The target was a Retrotransposon Copia-like N-terminal domain-containing protein from Vigna, possibly a single domain of it. The site was mostly helical, mixing hydrophobic and charged side chains.

Target sequence: MTYDNTFFFSRNPSITFEKLNGKNYLSWSVAVETWFLGQGHYDHLERDGSHVPVEKAYQWKQEDFQLYALLWQSVEPKLLISLRAFKTCHSFWKKAQSIYVNDIQHLYDTTNKLASLKMIDHDMISFMVEAQYVVEKLRMFFEGDSLEDIKKKLDKFYMVLILRALHLDFDHLRDQLLTSHEVSSMETLITRLLCVSVSQTQEVHELVEPSVMIVTRGRGGR

Starting 64-residue minibinder: SFFDGFSESEAFSLFFSFFDNAFDEYAKKNGDGNLKSLSDLLLDLIIFYAFFFDNFFRRRRRRR

Backbone model:
Amino acid sequence: MTYDNTFFFSRNPSITFEKLNGKNYLSWSVAVETWFLGQGHYDHLERDGSHVPVEKAYQWKQEDFQLYALLWQSVEPKLLISLRAFKTCHSFWKKAQSIYVNDIQHLYDTTNKLASLKMIDHDMISFMVEAQYVVEKLRMFFEGDSLEDIKKKLDKFYMVLILRALHLDFDHLRDQLLTSHEVSSMETLITRLLCVSVSQTQEVHELVEPSVMIVTRGRGGR
Amino acid sequence: SFFDGFSESEAFSLFFSFFDNAFDEYAKKNGDGNLKSLSDLLLDLIIFYAFFFDNFFRRRRRRR
């Protein structure tokens, strides 16, 4: 009978139903949070060990490493290459959140790389290697399990196109929107841009804002 | 203003319509039957955008 310190391992060797795979961050993160809350160890996700008194720091670190092993097992092996440098539950958790919650930023960066590809000189091999790498990243992004999944990813690509097209006067706004967790859909993006447009361009001689607003409103509805 | 003139606004409308029409025609014809082919179609359209349309729009956003 093994009840005490082995409770984490004997009761549930897998803390999530599916491993993190790049498509399922929301369901994976809910499962991880629920499990850590249920075990009374949510503070290992929220904070590192710096808040713990020195006399308890060793015990905290032992517990954290046991919990870290479970986090590690909840992630598909191919994704661990980008996460394994983060050796506490908190840092691992925050890095996973940073990578997989912010898929608009990653799509934006990959699209920029694709658009900047040129064979300027006669170096065909380097051009093809870089192009294949970028195309494969995009192919992986657009993999989906249903028409609905793929349509949502197409809508995220539309968001990237809009963000890439913003006038350079709005570079700070673009950077805010790309790093924000608030903007996760085309409708949210359009709403934010409409609010800024009304406050900044009502009086100026520009023609674009009204026609852009009309076109994007026509898509939306409900 | 977010964009430089309405040629960009018209181009976005046309381009989103391209993608939406390609998606809708595929979905009508195939349903969920071949999602990999749909993903490959969308990827081809994205590559087309990146090499042809984006270069066109980039020249118009160039600063002086």

All structures and binding outcomes were computed, not measured. Each round compared a set of swaps with the best design so far, the reference. Residues numbered above 100 belong to the target, the others to the binder.

## Round 1

S13A+F16M altered helix 1, where Ser13 had no stable contact and Phe16 lay against Tyr158, Leu161, Ile162 and Met186. Predicted affinity was essentially flat, and the starting design remained the reference. Met16 retained Tyr158 and Met186, suggesting that the ring was dispensable.

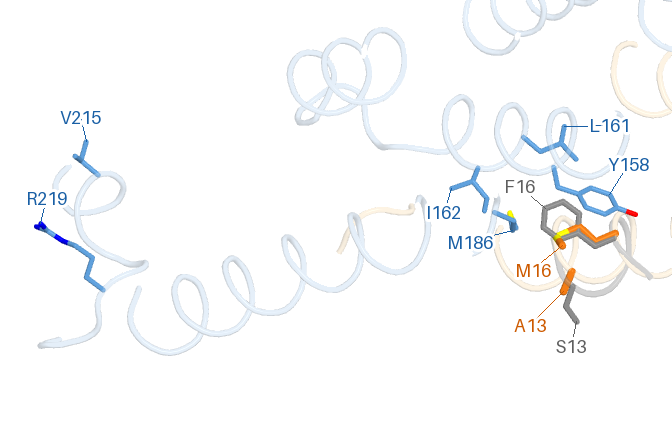
F16M+S13A near Tyr158, Leu161 and Met186, with old side chains gray, new ones orange and target residues blue. The close-ups each come from a single predicted structure, whose polar contacts are dashed; the text goes by what most predictions agree on, which may be fewer bonds.

## Round 2

F16M+D20S paired the same methionine with replacement of Asp20, which formed a salt bridge with Lys151 and hydrogen bonds with Tyr158. Modelling classed the variant as affinity-reducing. It could not be placed reliably. Because Met16 had been tolerated, losing the carboxylate was the likelier cause.

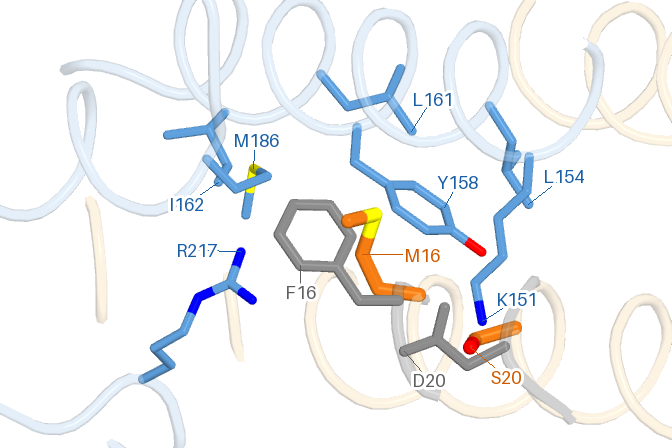
F16M+D20S near Lys151 and Tyr158.

## Round 3

D32W+R61I replaced loop residue Asp32, beside Leu147, and helix 2 residue Arg61, hydrogen-bonded to the Arg164 backbone. With these swaps, predicted affinity fell steeply. The binding mode became uncertain, perhaps through crowding at the loop or loss of that bond.

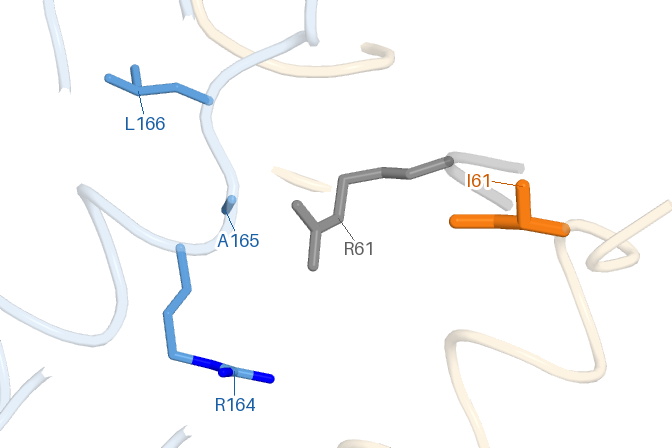
R61I laid onto the reference pose, near Arg164 and Ala165.

## Round 4

F3E+D54A removed a loop ring touching Ile162 and Ala165, and a helix 2 salt bridge to Arg164. Weaker binding was computed. Glu3 found no stable partner, Ala54 only grazed Ala115, and the binder shifted, separating Phe2 from Leu166, His167 and Phe170. Either swap could have loosened this region.

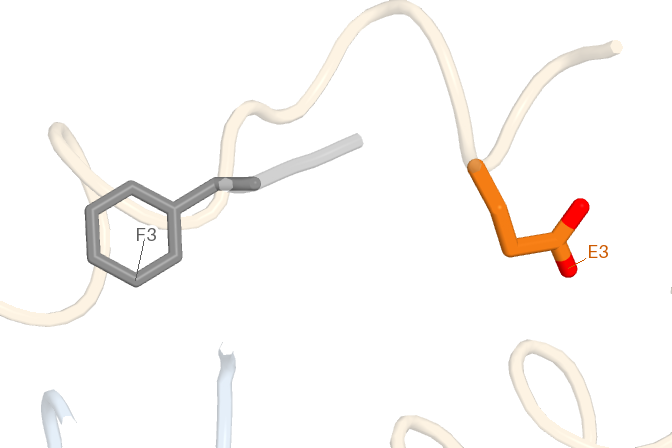
F3E, with the old binder laid onto the new pose.

## Round 5

F16M+A50V changed Phe16, on Tyr158 and its neighbours, and Ala50, which faced Leu114 and Ala115 from helix 2. The variant was the stronger predicted binder and became the reference. Val50 additionally reached Phe157, while Met16 kept only Tyr158 and Phe2 lost some contacts in a shifted pose. Valine plausibly filled hydrophobic space, although it was never tested alone.

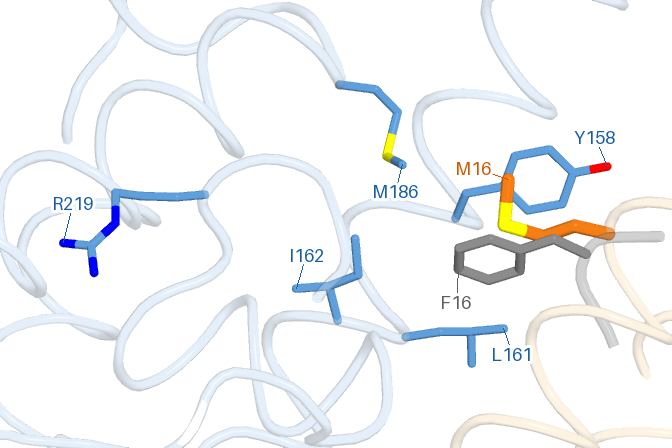
F16M near Tyr158, Leu161 and Ile162.

## Round 6

F23L+V50Q exchanged Phe23, against Leu147, Ile150 and Lys151, and Val50, against Leu114, Ala115 and Phe157. The pair was expected to lower affinity greatly. No dependable pose emerged. Shrinking one hydrophobic contact and making another polar may have undermined both helices' grip.

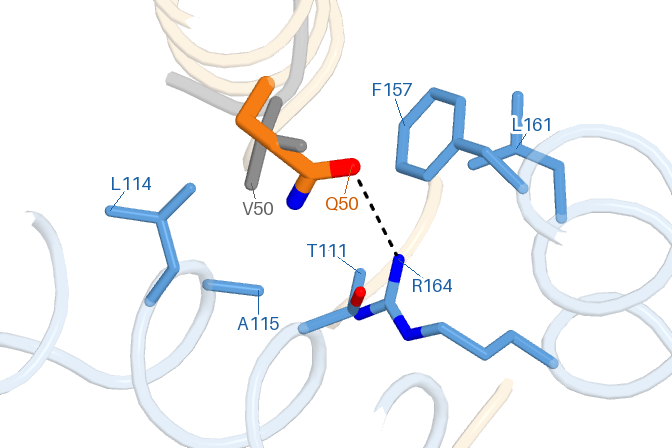
V50Q near Leu114, Ala115 and Phe157.

## Round 7

F12M+D32W replaced Phe12, resting on Tyr158, Leu161 and Ile162, and Asp32, beside Leu147. Predicted affinity was sharply down. The complex was too uncertain to interpret, though Trp32 had now accompanied two large losses.

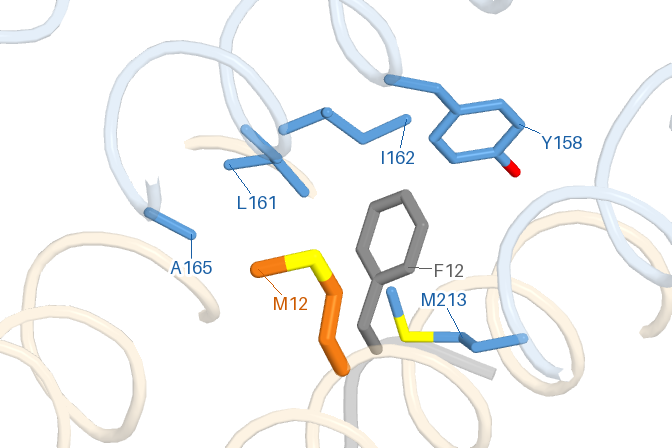
F12M near Tyr158, Leu161 and Ile162.

## Round 8

F23E+F51Y+R58E changed Phe23 at Leu147, Ile150 and Lys151, Phe51 at Leu114, and Arg58 near the like-charged Arg164. The prediction was strongly affinity-reducing. In a shifted pose, Tyr51 met Leu117 and Glu58 scarcely reached Arg164. Glu23 paired with Lys151 but left Leu147 and Ile150, while Asp20 lost bonds to Lys151 and Tyr158. The new salt bridge apparently could not repay those losses.

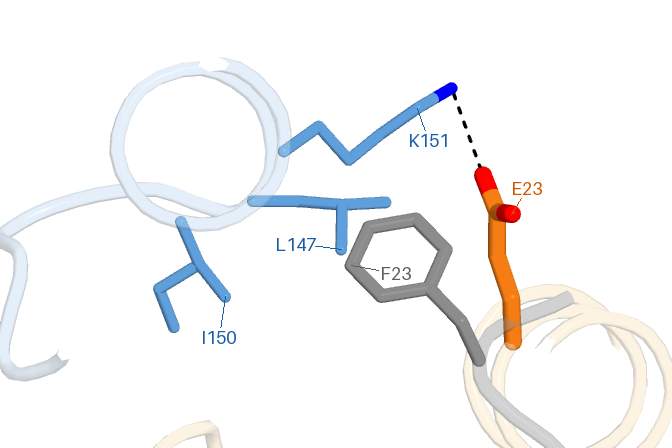
F23E near Leu147, Ile150 and Lys151.

## Round 9

D20T+K36W+R58D replaced Asp20, bonded to Lys151 and Tyr158, Lys36, paired with Glu143, and Arg58, near Arg164. With these swaps, modelled affinity plunged. No trustworthy pose remained. The missing Asp20 carboxylate was again a suspect, though not the only one.

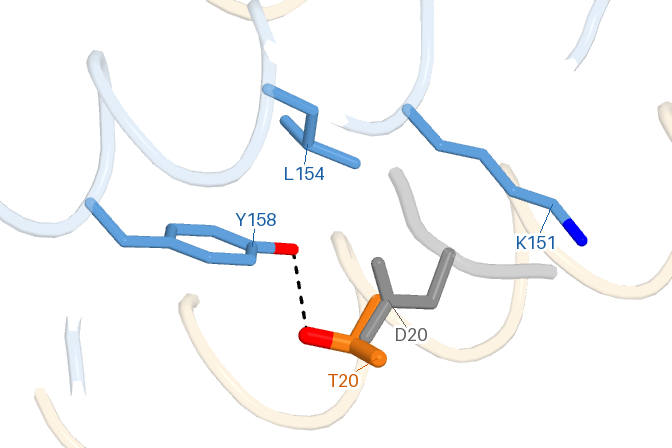
D20T near Lys151, Leu154 and Tyr158.

## Round 10

D20V+D32Y exchanged the aspartates facing Lys151 and Leu147, respectively. Much weaker binding was computed. Placement was unreliable, but valine cannot form a salt bridge, and tyrosine, like tryptophan, may have suited the loop poorly.

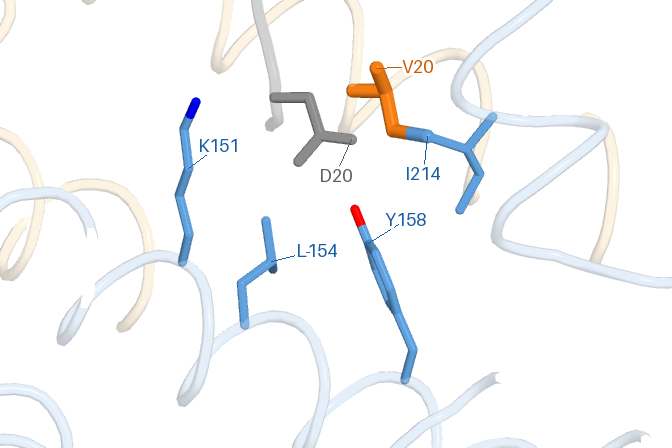
D20V near Lys151, Leu154 and Tyr158.

## Round 11

K36M+I46V altered Lys36, close to Glu143 and Arg139, and Ile46, against Phe142 and Phe157. The variant was predicted to be neither stronger nor weaker, and was not kept. The pose shifted, with Met36 disengaged and Val46 retaining both rings. Losing attraction to Glu143 may have been offset by relieving repulsion from Arg139.

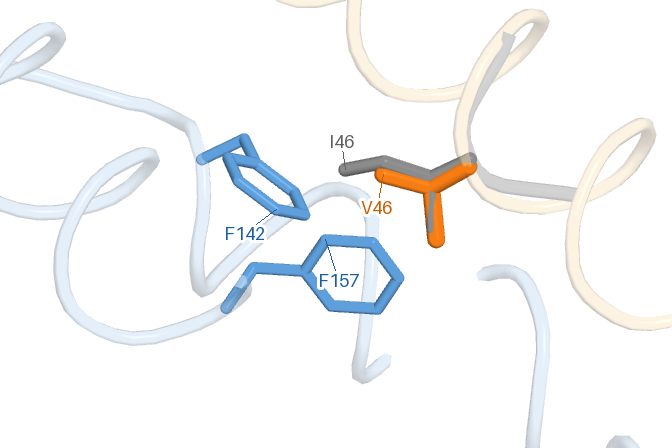
I46V near Phe142 and Phe157.

## Round 12

L43V+F51R changed Leu43, against Leu138 and Arg139, and Phe51, against Leu114. These helix 2 swaps were expected to raise affinity and entered the reference. Val43 added Phe142, while Arg51 lay along Leu114 and Leu117 and hydrogen-bonded to their backbones and that of Ala115. Arginine's long stem and donor-rich tip probably suited this surface, though either swap could have contributed.

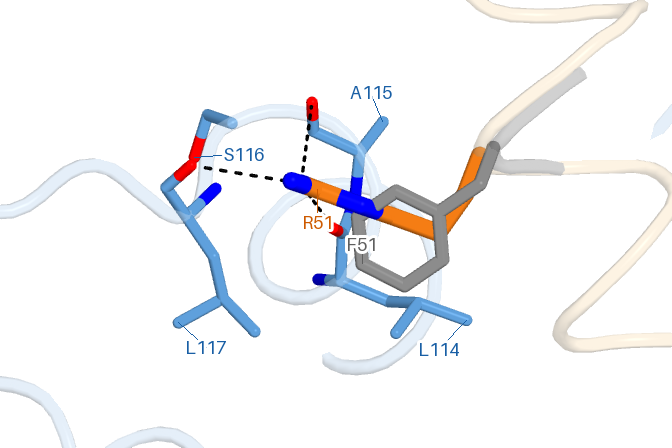
F51R near Leu114, Ala115 and Leu117.

## Round 13

S9A+F19I replaced Ser9, then without a stable partner, and Phe19, against Leu154, Phe157 and Tyr158. Predicted affinity stayed about level, and the reference stood. Ile19 touched only Leu154, so the contacts did not explain this tolerance.

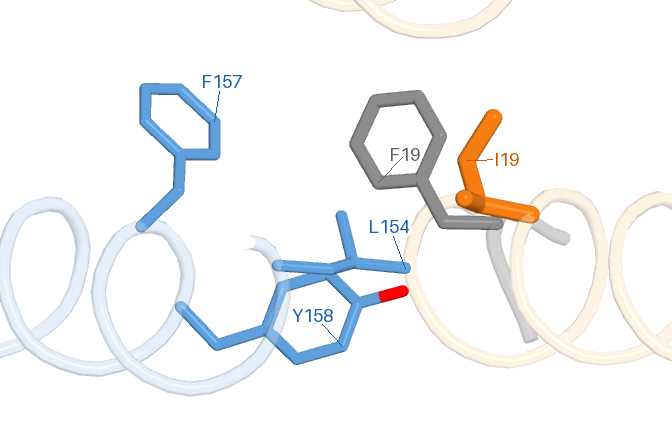
F19I near Leu154, Phe157 and Tyr158.

## Round 14

S9A+F15A+F57R changed three residues lacking persistent target contacts. Modelling classed the variant as affinity-enhancing, and it became the reference. Ala9 brushed Met213, Ala15 brushed Leu161, and Arg57 stayed free. Asp20 gained a salt bridge to Arg217 and moved clear of Asp155, suggesting an indirect benefit not assignable to one swap.

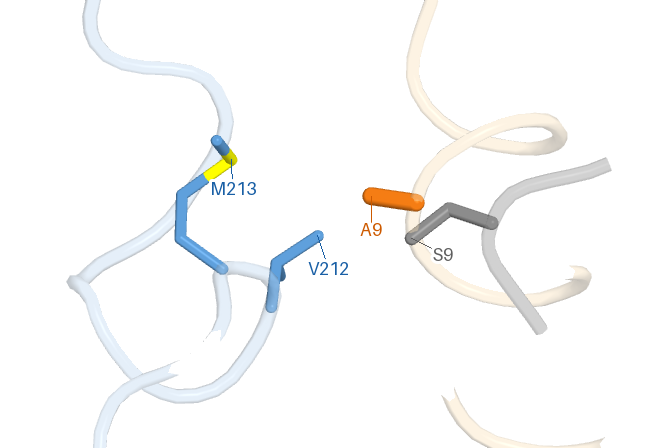
S9A near Val212 and Met213.

## Round 15

F3L+D4P+D54E altered Phe3, on Ala165 and Leu166, Asp4, grazing His167, and Asp54, paired with Arg164. With these swaps, predicted affinity was roughly preserved, and the reference was retained. Leu3 and Pro4 made no lasting contact, but Glu54 kept the salt bridge. Alongside round 4, this hinted that the acid mattered more than the Phe3 ring.

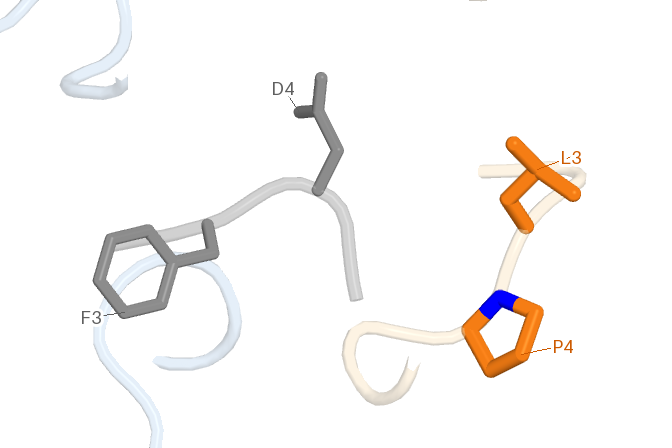
F3L+D4P, with the old binder laid onto the new pose.

## Round 16

F6M+N55D+R59K replaced two unengaged residues and Asn55, hydrogen-bonded to the Ala115 backbone. Computed binding was essentially unaltered, leaving the reference in place. Asp55 still touched Ala115 without that bond, and Asp20 lost Arg217. New links from Asp44 to Arg139 and from Arg61 to Ala165 possibly compensated.

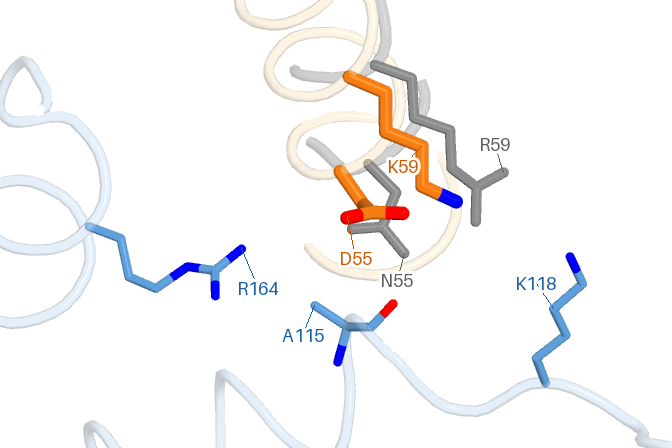
N55D+R59K near Ala115, Lys118 and Arg164.

## Round 17

A9E+F12Y+Y49L changed Ala9, skimming Met213, Phe12, on Leu161 and Ile162, and Tyr49, also on Leu161. The variant was a weaker predicted binder than the reference. Glu9 grazed Ile214, Tyr12 traded Ile162 for Ala165, and Leu49 added Phe157. Lost bonds from Asp20 to Arg217 and from Asn55 to Ala115 offered little explanation, since round 16 had tolerated both losses.

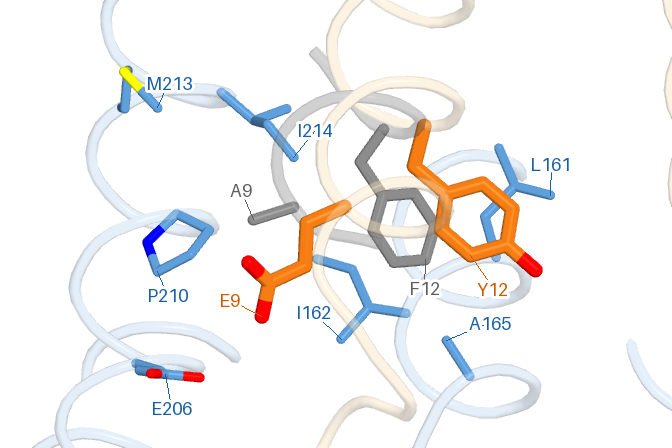
F12Y+A9E near Leu161, Ala165 and Ile214.

## Round 18

V50K+R58Q replaced Val50, among Leu114, Ala115 and Phe157, and Arg58, hydrogen-bonded to the Arg164 backbone. The pair was expected to lower affinity. The binder shifted, Lys50 lost Phe157, and Gln58 disengaged. Charge in a hydrophobic patch and the missing backbone bond were both plausible causes.

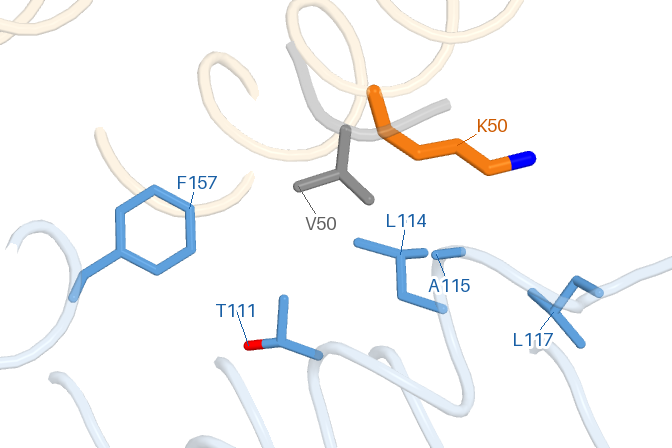
V50K near Leu114, Ala115 and Phe157.

## Final design and target preferences

The best design came from round 14 and carried S9A+F15A+F16M+L43V+A50V+F51R+F57R. It was predicted to bind far better than the start, with a confidently modelled interface.

Final sequence: SFFDGFSEAEAFSLAMSFFDNAFDEYAKKNGDGNLKSLSDLLVDLIIFYVRFFDNFRRRRRRRR

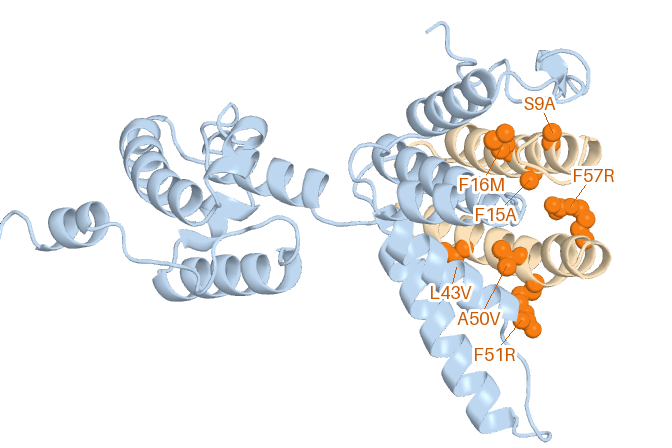
The final complex, with the target pale blue, the binder pale orange and side chains differing from the start as orange spheres.

The predictions favored a broad hydrophobic face across both binder helices. Phe12, Met16 and Phe19 covered the target from Leu154 to Ile162, while Phe23 and Leu35 covered Leu147 and Ile150. Branched side chains at 43, 46, 47 and 50 met the surface spanning Leu114, Leu138, Phe142 and Phe157. Phe2, never swapped, nestled among Leu166, Phe170 and Leu193. Smaller hydrophobic residues were tolerated at 3, 16, 19 and 46.

Around that face, the models favored aspartate at 20 for Lys151 and Tyr158, an acid at 54 for Arg164, and arginines at 51 and 58 for the target backbone. They disfavored variants that removed Asp20, Phe12, Phe23 or Arg58, placed an aromatic residue at 32, or made position 50 polar or charged. Because swaps always came in combination, each positional preference remained an inference.